# Nanobody substitutions against a HalOD1 output domain

The starting design is a 121-residue nanobody modelled against a HalOD1 output domain-containing protein from Haloarculaceae. Nothing here is measured: all structures and effects on binding are computed.

Target: MASESSRTPGGASGLDRADPGDVIEDVAQVEDGRTLYIAHHDVEEDGLTVTLSLALAAAADSSPTEFLPRFQEYVDPDALDRMFRPQPNGDLRKGGPFQLSIEEYDVEIFNTGRIEIRE

Starting design: QVQLQESGGGLVQPGGSLRLSCAASGRVSSSNFMSWFRQAPGKEREFVAVAQQIGNLRFYADSVQGRFTVSRDDAKNTVYLQMNSLKPEDTAVYYCAIGDEFLEEEDYDYWGQGTQVTVSS

The predicted pose of the binder on its target:
């Protein structure tokens, strides 16, 4: 029996209406033959996973609402968003880049807000 | 109900390498965060590295980025820390920890007893 797809919350309406290509700042071919997609998240705003999901959807030539369930199989979006919020003392977390693999994509996220996706 | 045992610490010269292991007894899932922290004499315990097997998630403190590599073997319930290009500043007791989140020290529910790493000429 197929599960209902009602898990897309109303709070994801920005994701539904955003154009994935709008978040991609650059596309390049790197030395190993893979494609590098570059996006930036404004670290003064919440919602890094919205930007990341849009960038991944663009790299995959897919809609953001179709990609979000696949993304969630690899990482808790709320935990990732909390990682890139300022700490209680106002400072951004030091360290990184944050590294993970989502399907065929290797993702690096820097505390500057830079996102690198290699397919 | 989860117990952690670190091993692999020791004395090493600057520029040397060590590999730490942390074996967990009890139930550990691929979604748990397994982390390394360290505490030098007179200092607060500080985060070093975290791994989550699902999504092959890795994150490192600035002070160790490029020199340390964290990895997991979920079949053995073990997390490793490969430490290369060691510096005297890396001297500390290294602790393994497991939790459901990875943001703060208090997010980790289970801790090992620690293993001493000393980097000295």
């Amino acid at each position: 029996m197929a599960s209902e797809s009602s898990r897309t919350p109303g709070g994801a309406s920005g994701l539904d209406r955003a154009d994935p290509g709008d978040v991609i700042e650059d596309v390049a071919q790197v030395e190993d033959g893979r494609t590098l997609y570059i996006a930036h998240h404004d670290v003064e705003e919440d919602g890094l996973t919205v930007t990341l999901s849009l960038a991944l959807a663009a790299a995959a030539d897919s809609s953001p609402t179709e990609f979000l369930p696949r993304f969630q199989e690899y990482v808790d979006p709320d935990a990732l968003d909390r990682m890139f919020r300022p700490q209680p003392n106002g400072d951004l977390r030091k360290g990184g880049p944050f590294q993970l693999s989502i399907e065929e994509y290797d993702v690096e996220i820097f505390n500057t807000g830079r996102i690198e996706i290699r397919e | 109900q989860v117990q952690l045992q670190e091993s692999g610490g020791g004395l090493v010269q600057p520029g040397g390498s060590l590999r730490l292991s942390c074996a967990a007894s009890g139930r550990v899932s691929s979604s748990n965060f397994m982390s390394w922290f360290r505490q030098a004499p007179g200092k607060e315990r500080e985060f070093v590295a975290v791994a989550q097997q699902i999504g092959n998630l890795r994150f490192y403190a600035d002070s160790v980025q490029g020199r340390f590599t964290v990895s997991r073997d979920d079949a053995k319930n073990t997390v490793y820390l490969q430490m290369n290009s060691l510096k005297p500043e890396d001297t500390a007791v290294y602790y393994c920890a497991i939790g459901d989140e990875f943001l703060e020290e208090e997010d980790y529910d289970y801790w090992g007893q620690g293993t001493q790493v000393t980097v000295s000429s």

Numbering is sequential along each chain. The binder's CDR2 runs beside a target strand, with backbone hydrogen bonds from binder G55, R58 and Y60 to target S101, Q99 and the loop residue G96, respectively. Binder L57, F59 and F102 cover a hydrophobic patch formed by target M83 and F98, while CDR3 glutamates E101 and E104 form salt bridges with target R82 and R93. Every substitution below is in the binder.

## R58Q

R58 hydrogen-bonds to target Q99 through the backbone. The variant ranks worse than the starting design. Glutamine keeps that bond, so the contacts do not explain the drop.

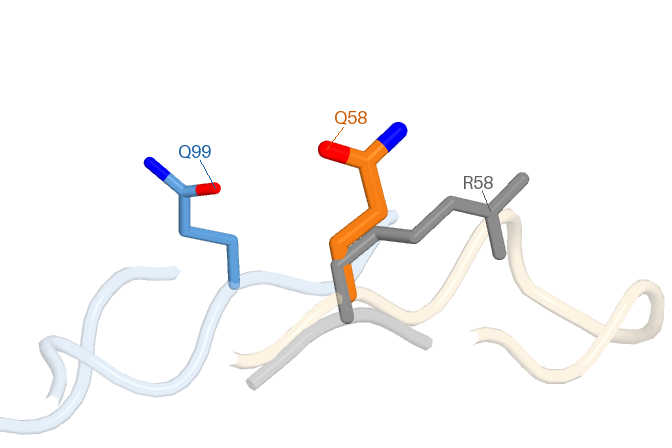
R58Q beside target Q99, with the old side chain gray, the new one orange and target residues blue, as in all close-ups. Throughout, dashed lines are the polar contacts of just the one model drawn; the text goes by what most predictions agree on, which may be fewer bonds.

## I54L/N56K

I54 rests on target Y74, and N56 grazes target Q99, L100 and S101. The predicted effect is neutral, and neither substitution is kept. L54 still meets Y74 and K56 lies against S101, but their separate effects are unknown.

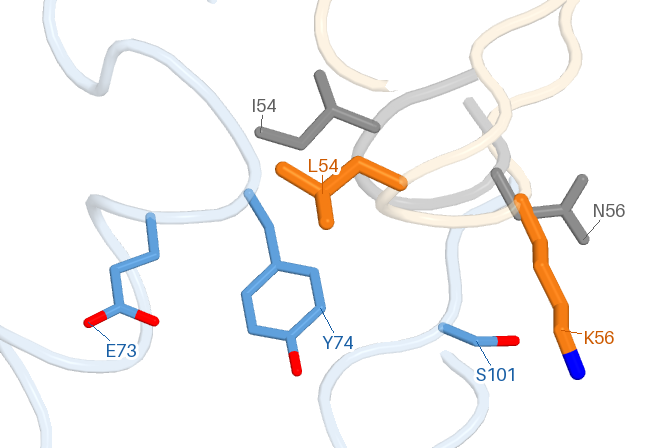
I54L/N56K with target E73, Y74 and S101.

## N56R/F59W

N56 skims the target strand, while F59 contacts target M83, G95, G96 and F98. This pair ranks worse. R56 remains peripheral. W59 keeps M83 and F98 and hydrogen-bonds to the G96 backbone, as does binder D62, which loses target K94. Tryptophan may fit this loop poorly, though either substitution could be responsible.

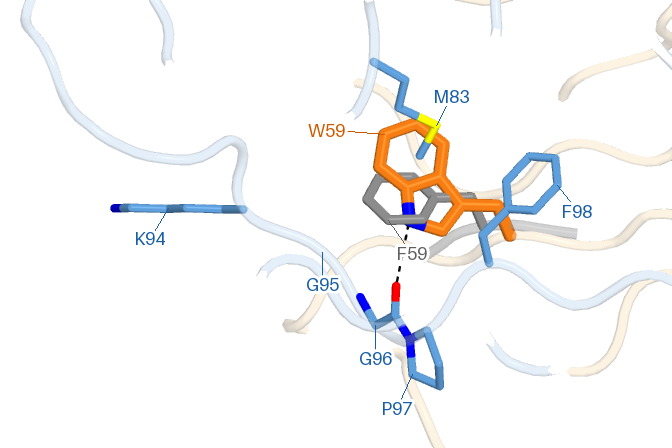
F59W with target M83, K94 to P97, and F98.

## Q52R/D100T

Q52 only brushes target Y74, and D100 in CDR3 has no consistent target contact. The predicted effect is positive, making this variant the running best. R52 hydrogen-bonds to the Y74 backbone, T100 makes no lasting contact, and binder E104 loses its salt bridge to target R93. Arginine's longer reach is a plausible cause, but its contribution is not isolated.

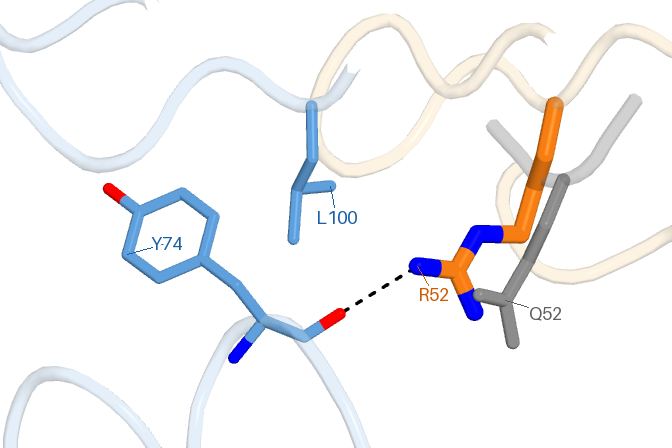
Q52R with target Y74 and L100.

## I54L

I54 sits against target Y74, now alongside binder R52. The variant ranks better and is carried forward. L54 touches target E73, Y74 and L100 only lightly, so added contact does not explain the gain. The earlier neutral result with leucine may reflect the accompanying N56K or the absence of Q52R/D100T.

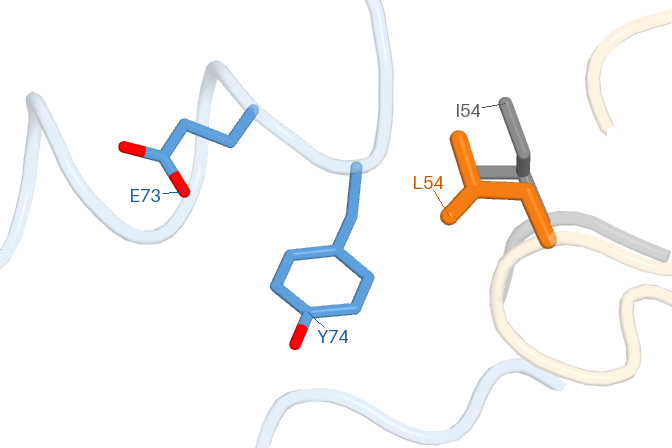
I54L with target E73 and Y74.

## E106S

E106 in CDR3 makes no stable contact with the target. The ranking is essentially unchanged, and the running best stands. Serine also stays off the interface, which probably explains why losing the charge matters little.

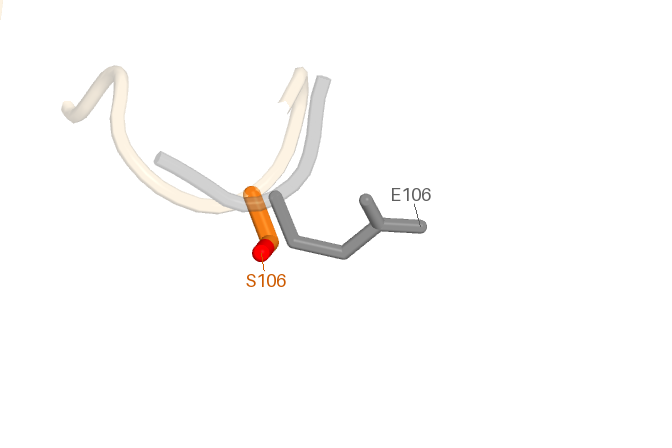
E106S, with no target residue close enough to draw.

## G55Y

G55 pairs its backbone with that of target S101. The predicted effect is strongly negative. Y55 retains the hydrogen bond and adds contact with target Y74. The ring may crowd the site, or the loop may need a backbone shape that glycine adopts most easily.

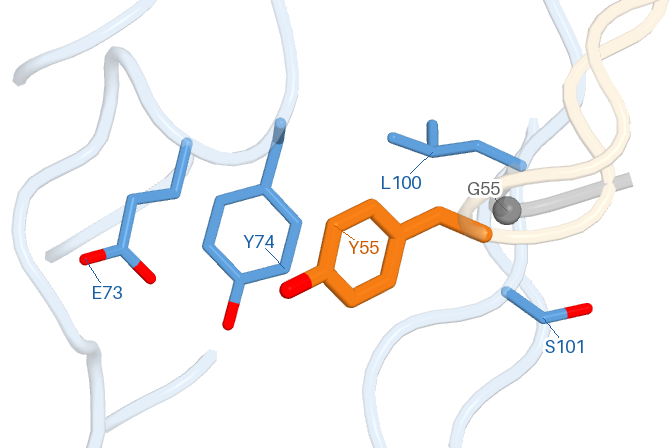
G55Y with target E73, Y74, L100 and S101.

## N32H

N32 in CDR1 has no persistent target contact. The variant ranks about level with the running best and is not kept. Histidine gains no contact either, consistent with a position outside the interface.

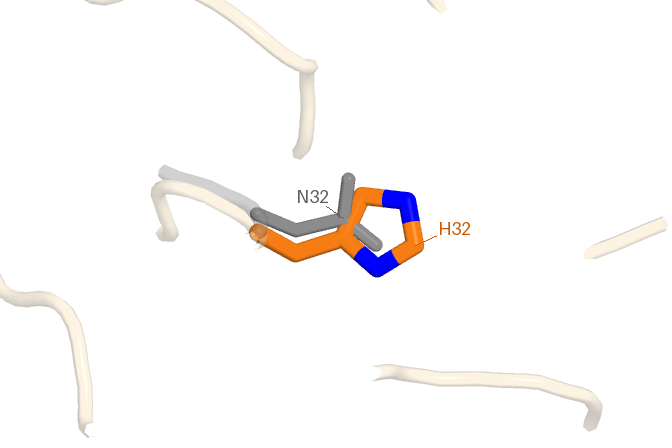
N32H, with no target residue near enough to show.

## G55I/F59M/E104Y

G55 bonds to target S101, F59 spans target M83 and G95 to F98, and E104 grazes target R93. Together these substitutions rank far worse. No reliable complex is predicted. A branched side chain at 55 is a suspect, given G55Y, but the lost ring at 59 or the change at 104 may contribute.

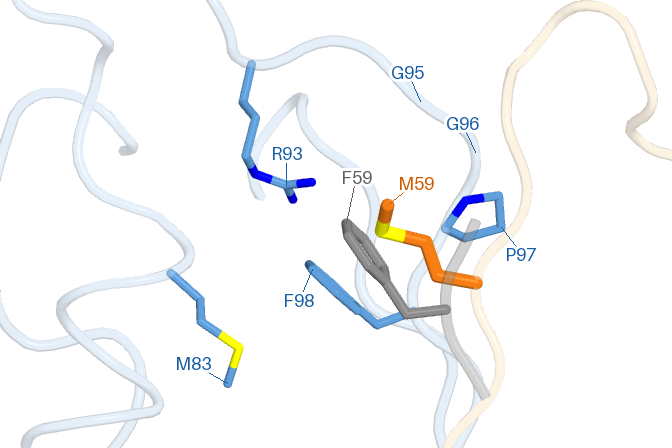
F59M with target M83, R93 and G95 to F98.

## N56Q/F59Y/F102W

N56 lies at the strand's edge, F59 covers target M83 and G95 to F98, and F102 contacts target A79 and M83. The combination ranks better and becomes the running best. Q56 remains peripheral, Y59 keeps most of the phenylalanine's contacts, and W102 bridges M83 and F98. Binder E101 also ceases to sit near the like-charged target D76. Fuller aromatic coverage of the patch may help, although no single substitution can be credited.

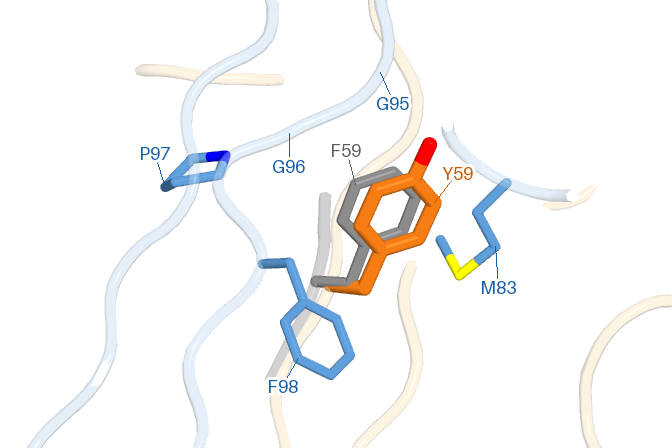
F59Y with target M83 and G95 to F98.

## L54M/L57A

In the running best, L54 leans on target Y74 and L57 on target F98 and L100. The predicted effect is large and negative, and the binder's placement becomes uncertain. Alanine probably leaves the hydrophobic strand residues uncovered, though methionine at 54 may share the blame.

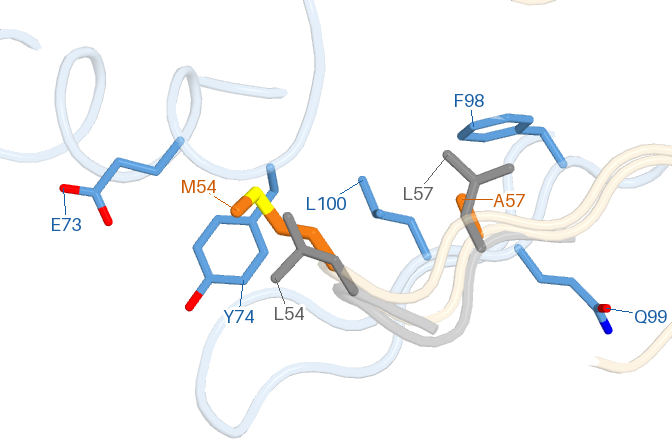
L54M/L57A with target E73, Y74, F98, Q99 and L100.

## R52V

R52 hydrogen-bonds to the backbone of target Y74. Valine here ranks far worse. The binder shifts, leaving V52 in faint contact with target A79. Binder L54, G55 and L57 lose their respective holds on target Y74, S101 and F98, while binder F33 moves onto target R82 and M83 and binder Q56 onto Y74. Valine's short side chain cannot hydrogen-bond, which suggests that arginine anchors CDR2.

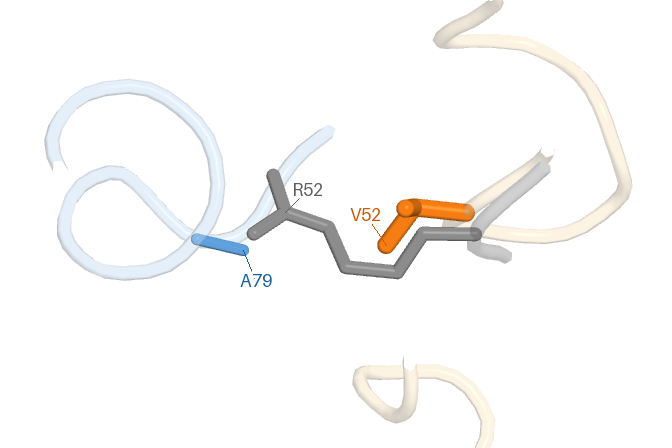
R52V with target A79, the old binder laid onto the new pose.

## Q56L

Q56 makes only glancing contact with target Q99, L100 and S101. The variant ranks far worse, with no dependable binding pose. Such light contacts do not account for the loss. A polar residue may be needed here to support the shape of CDR2.

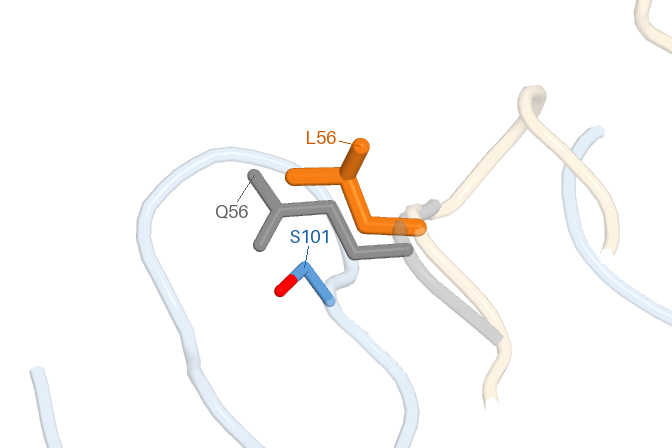
Q56L with target S101.

## G55A

G55 supplies the backbone bond to target S101. The predicted effect of alanine is negative. A55 keeps the bond and touches target Y74 and L100, but binder L54 loses Y74, L57 loses L100, and Y60 loses its close fit against target G96. CDR3 contacts also rearrange. Even a methyl group appears to disturb its neighbours, in line with the larger penalty for tyrosine.

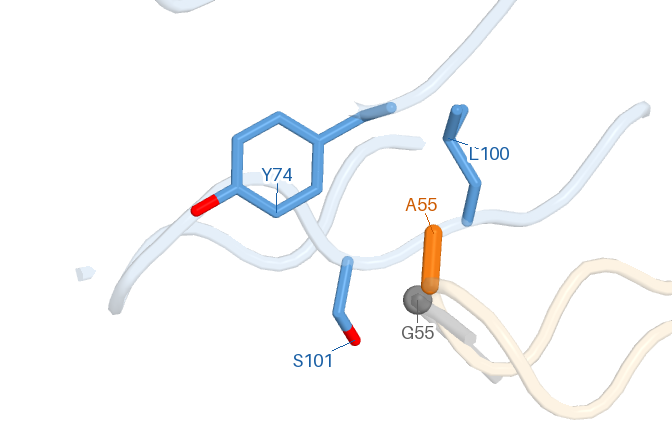
G55A with target Y74, L100 and S101.

## L54G

L54 lies against the ring of target Y74. The variant ranks far worse, and its position on the target is unresolved. Glycine removes the hydrophobic side chain and makes the loop more flexible, either of which could explain the result.

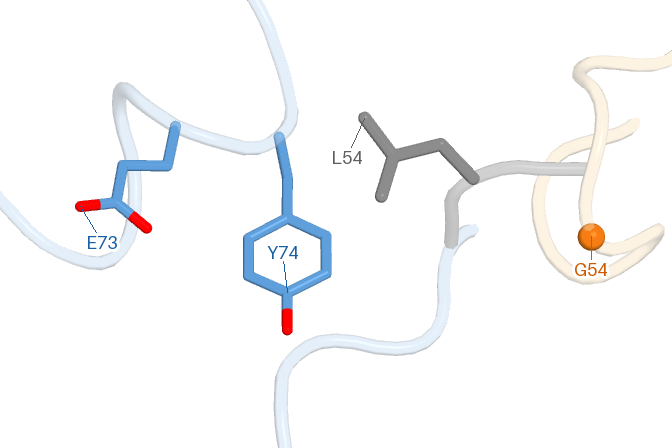
L54G with target E73 and Y74, the variant laid onto the earlier design's pose.

## L103V

L103 contacts target A79, R82 and M83 on a helix. Valine ranks better and joins the running best. It keeps those contacts, while binder Y59 now reaches target F84 and W102 reaches target L80. The smaller side chain probably lets both rings settle closer, enough to outweigh binder E101 returning near target D76.

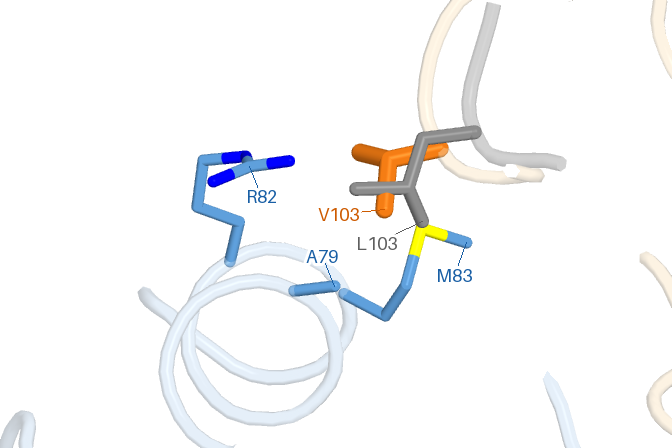
L103V with target A79, R82 and M83.

## L57I/Y59K

L57 covers target F98 and L100, and Y59 contacts target M83, F84, G95, G96 and F98. The predicted effect is strongly negative. I57 keeps both partners, whereas K59 retains only a hydrogen bond to the G96 backbone. Binder Y60 and Q65 loosen from G96 and W102 loses target L80, although binder E101 gains a salt bridge to target R82. Replacing a ring with a charge on the hydrophobic patch is the likelier cause, but it is not tested alone.

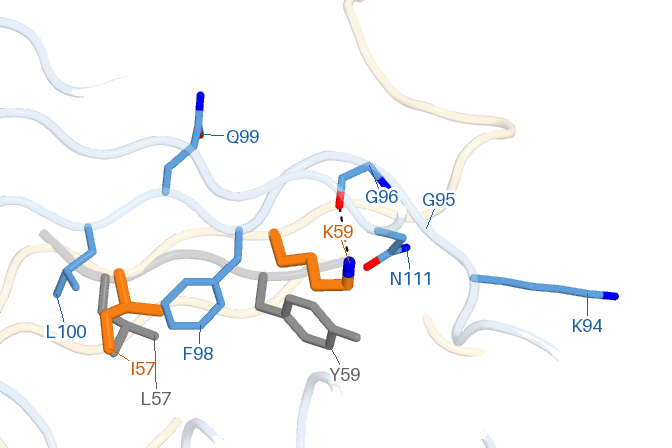
L57I/Y59K with target K94 to G96, F98 to L100, and N111.

## R52E/G55F/R58N

R52, G55 and R58 hydrogen-bond to the backbones of target Y74, S101 and Q99, respectively. This variant ranks far worse and yields no trustworthy complex. Each position has already proved sensitive alone, so all three substitutions may contribute.

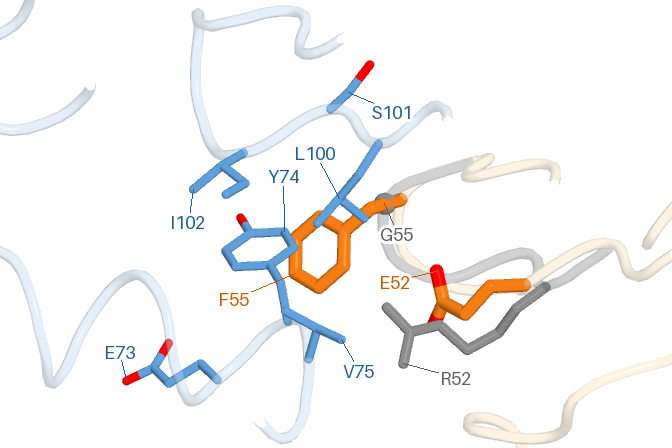
R52E and G55F with target E73 to V75 and L100 to I102, the variant laid onto the earlier design's pose.

## The final design

The best design overall carries Q52R/I54L/N56Q/F59Y/D100T/F102W/L103V. It ranks far better than the start, and its interface is predicted with confidence.

Final design: QVQLQESGGGLVQPGGSLRLSCAASGRVSSSNFMSWFRQAPGKEREFVAVARQLGQLRYYADSVQGRFTVSRDDAKNTVYLQMNSLKPEDTAVYYCAIGTEWVEEEDYDYWGQGTQVTVSS

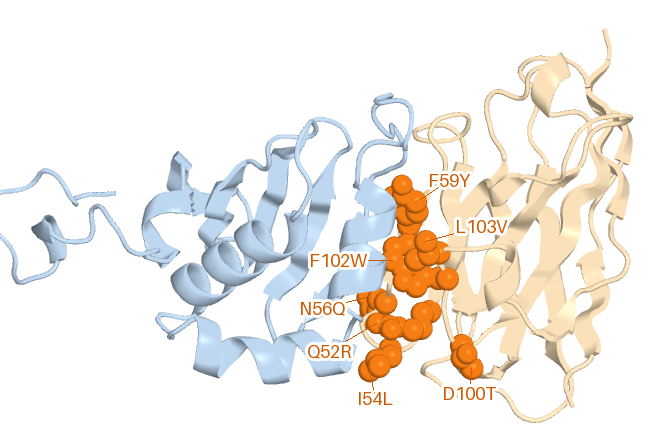
The final complex, with the target pale blue, the binder pale orange and side chains that differ from the start as orange spheres.

## What the target wants from a binder

The predictions favor a CDR2 that pairs with the target backbone through binder positions 55, 58 and 60, with glycine at 55, arginine at 58 and a polar residue such as glutamine at 56. At target Y74, they favor binder R52 reaching the backbone and L54 meeting the residue's side.

The target's hydrophobic surface, formed by A79, L80, M83, F84, F98 and L100, is best covered in these models by leucine at binder position 57, aromatic rings at 59 and 102, and a compact valine at 103. The starting CDR3 salt bridges appear dispensable, and the substitutions at binder positions 32 and 106 make little difference.

The predictions disfavor any side chain tried at binder position 55, leucine at 56, glutamine at 58, and shortening the side chain at 52 or removing it at 54. Alanine at 57 and tryptophan, methionine or lysine at 59 also look unfavorable, though that evidence comes only from combined substitutions.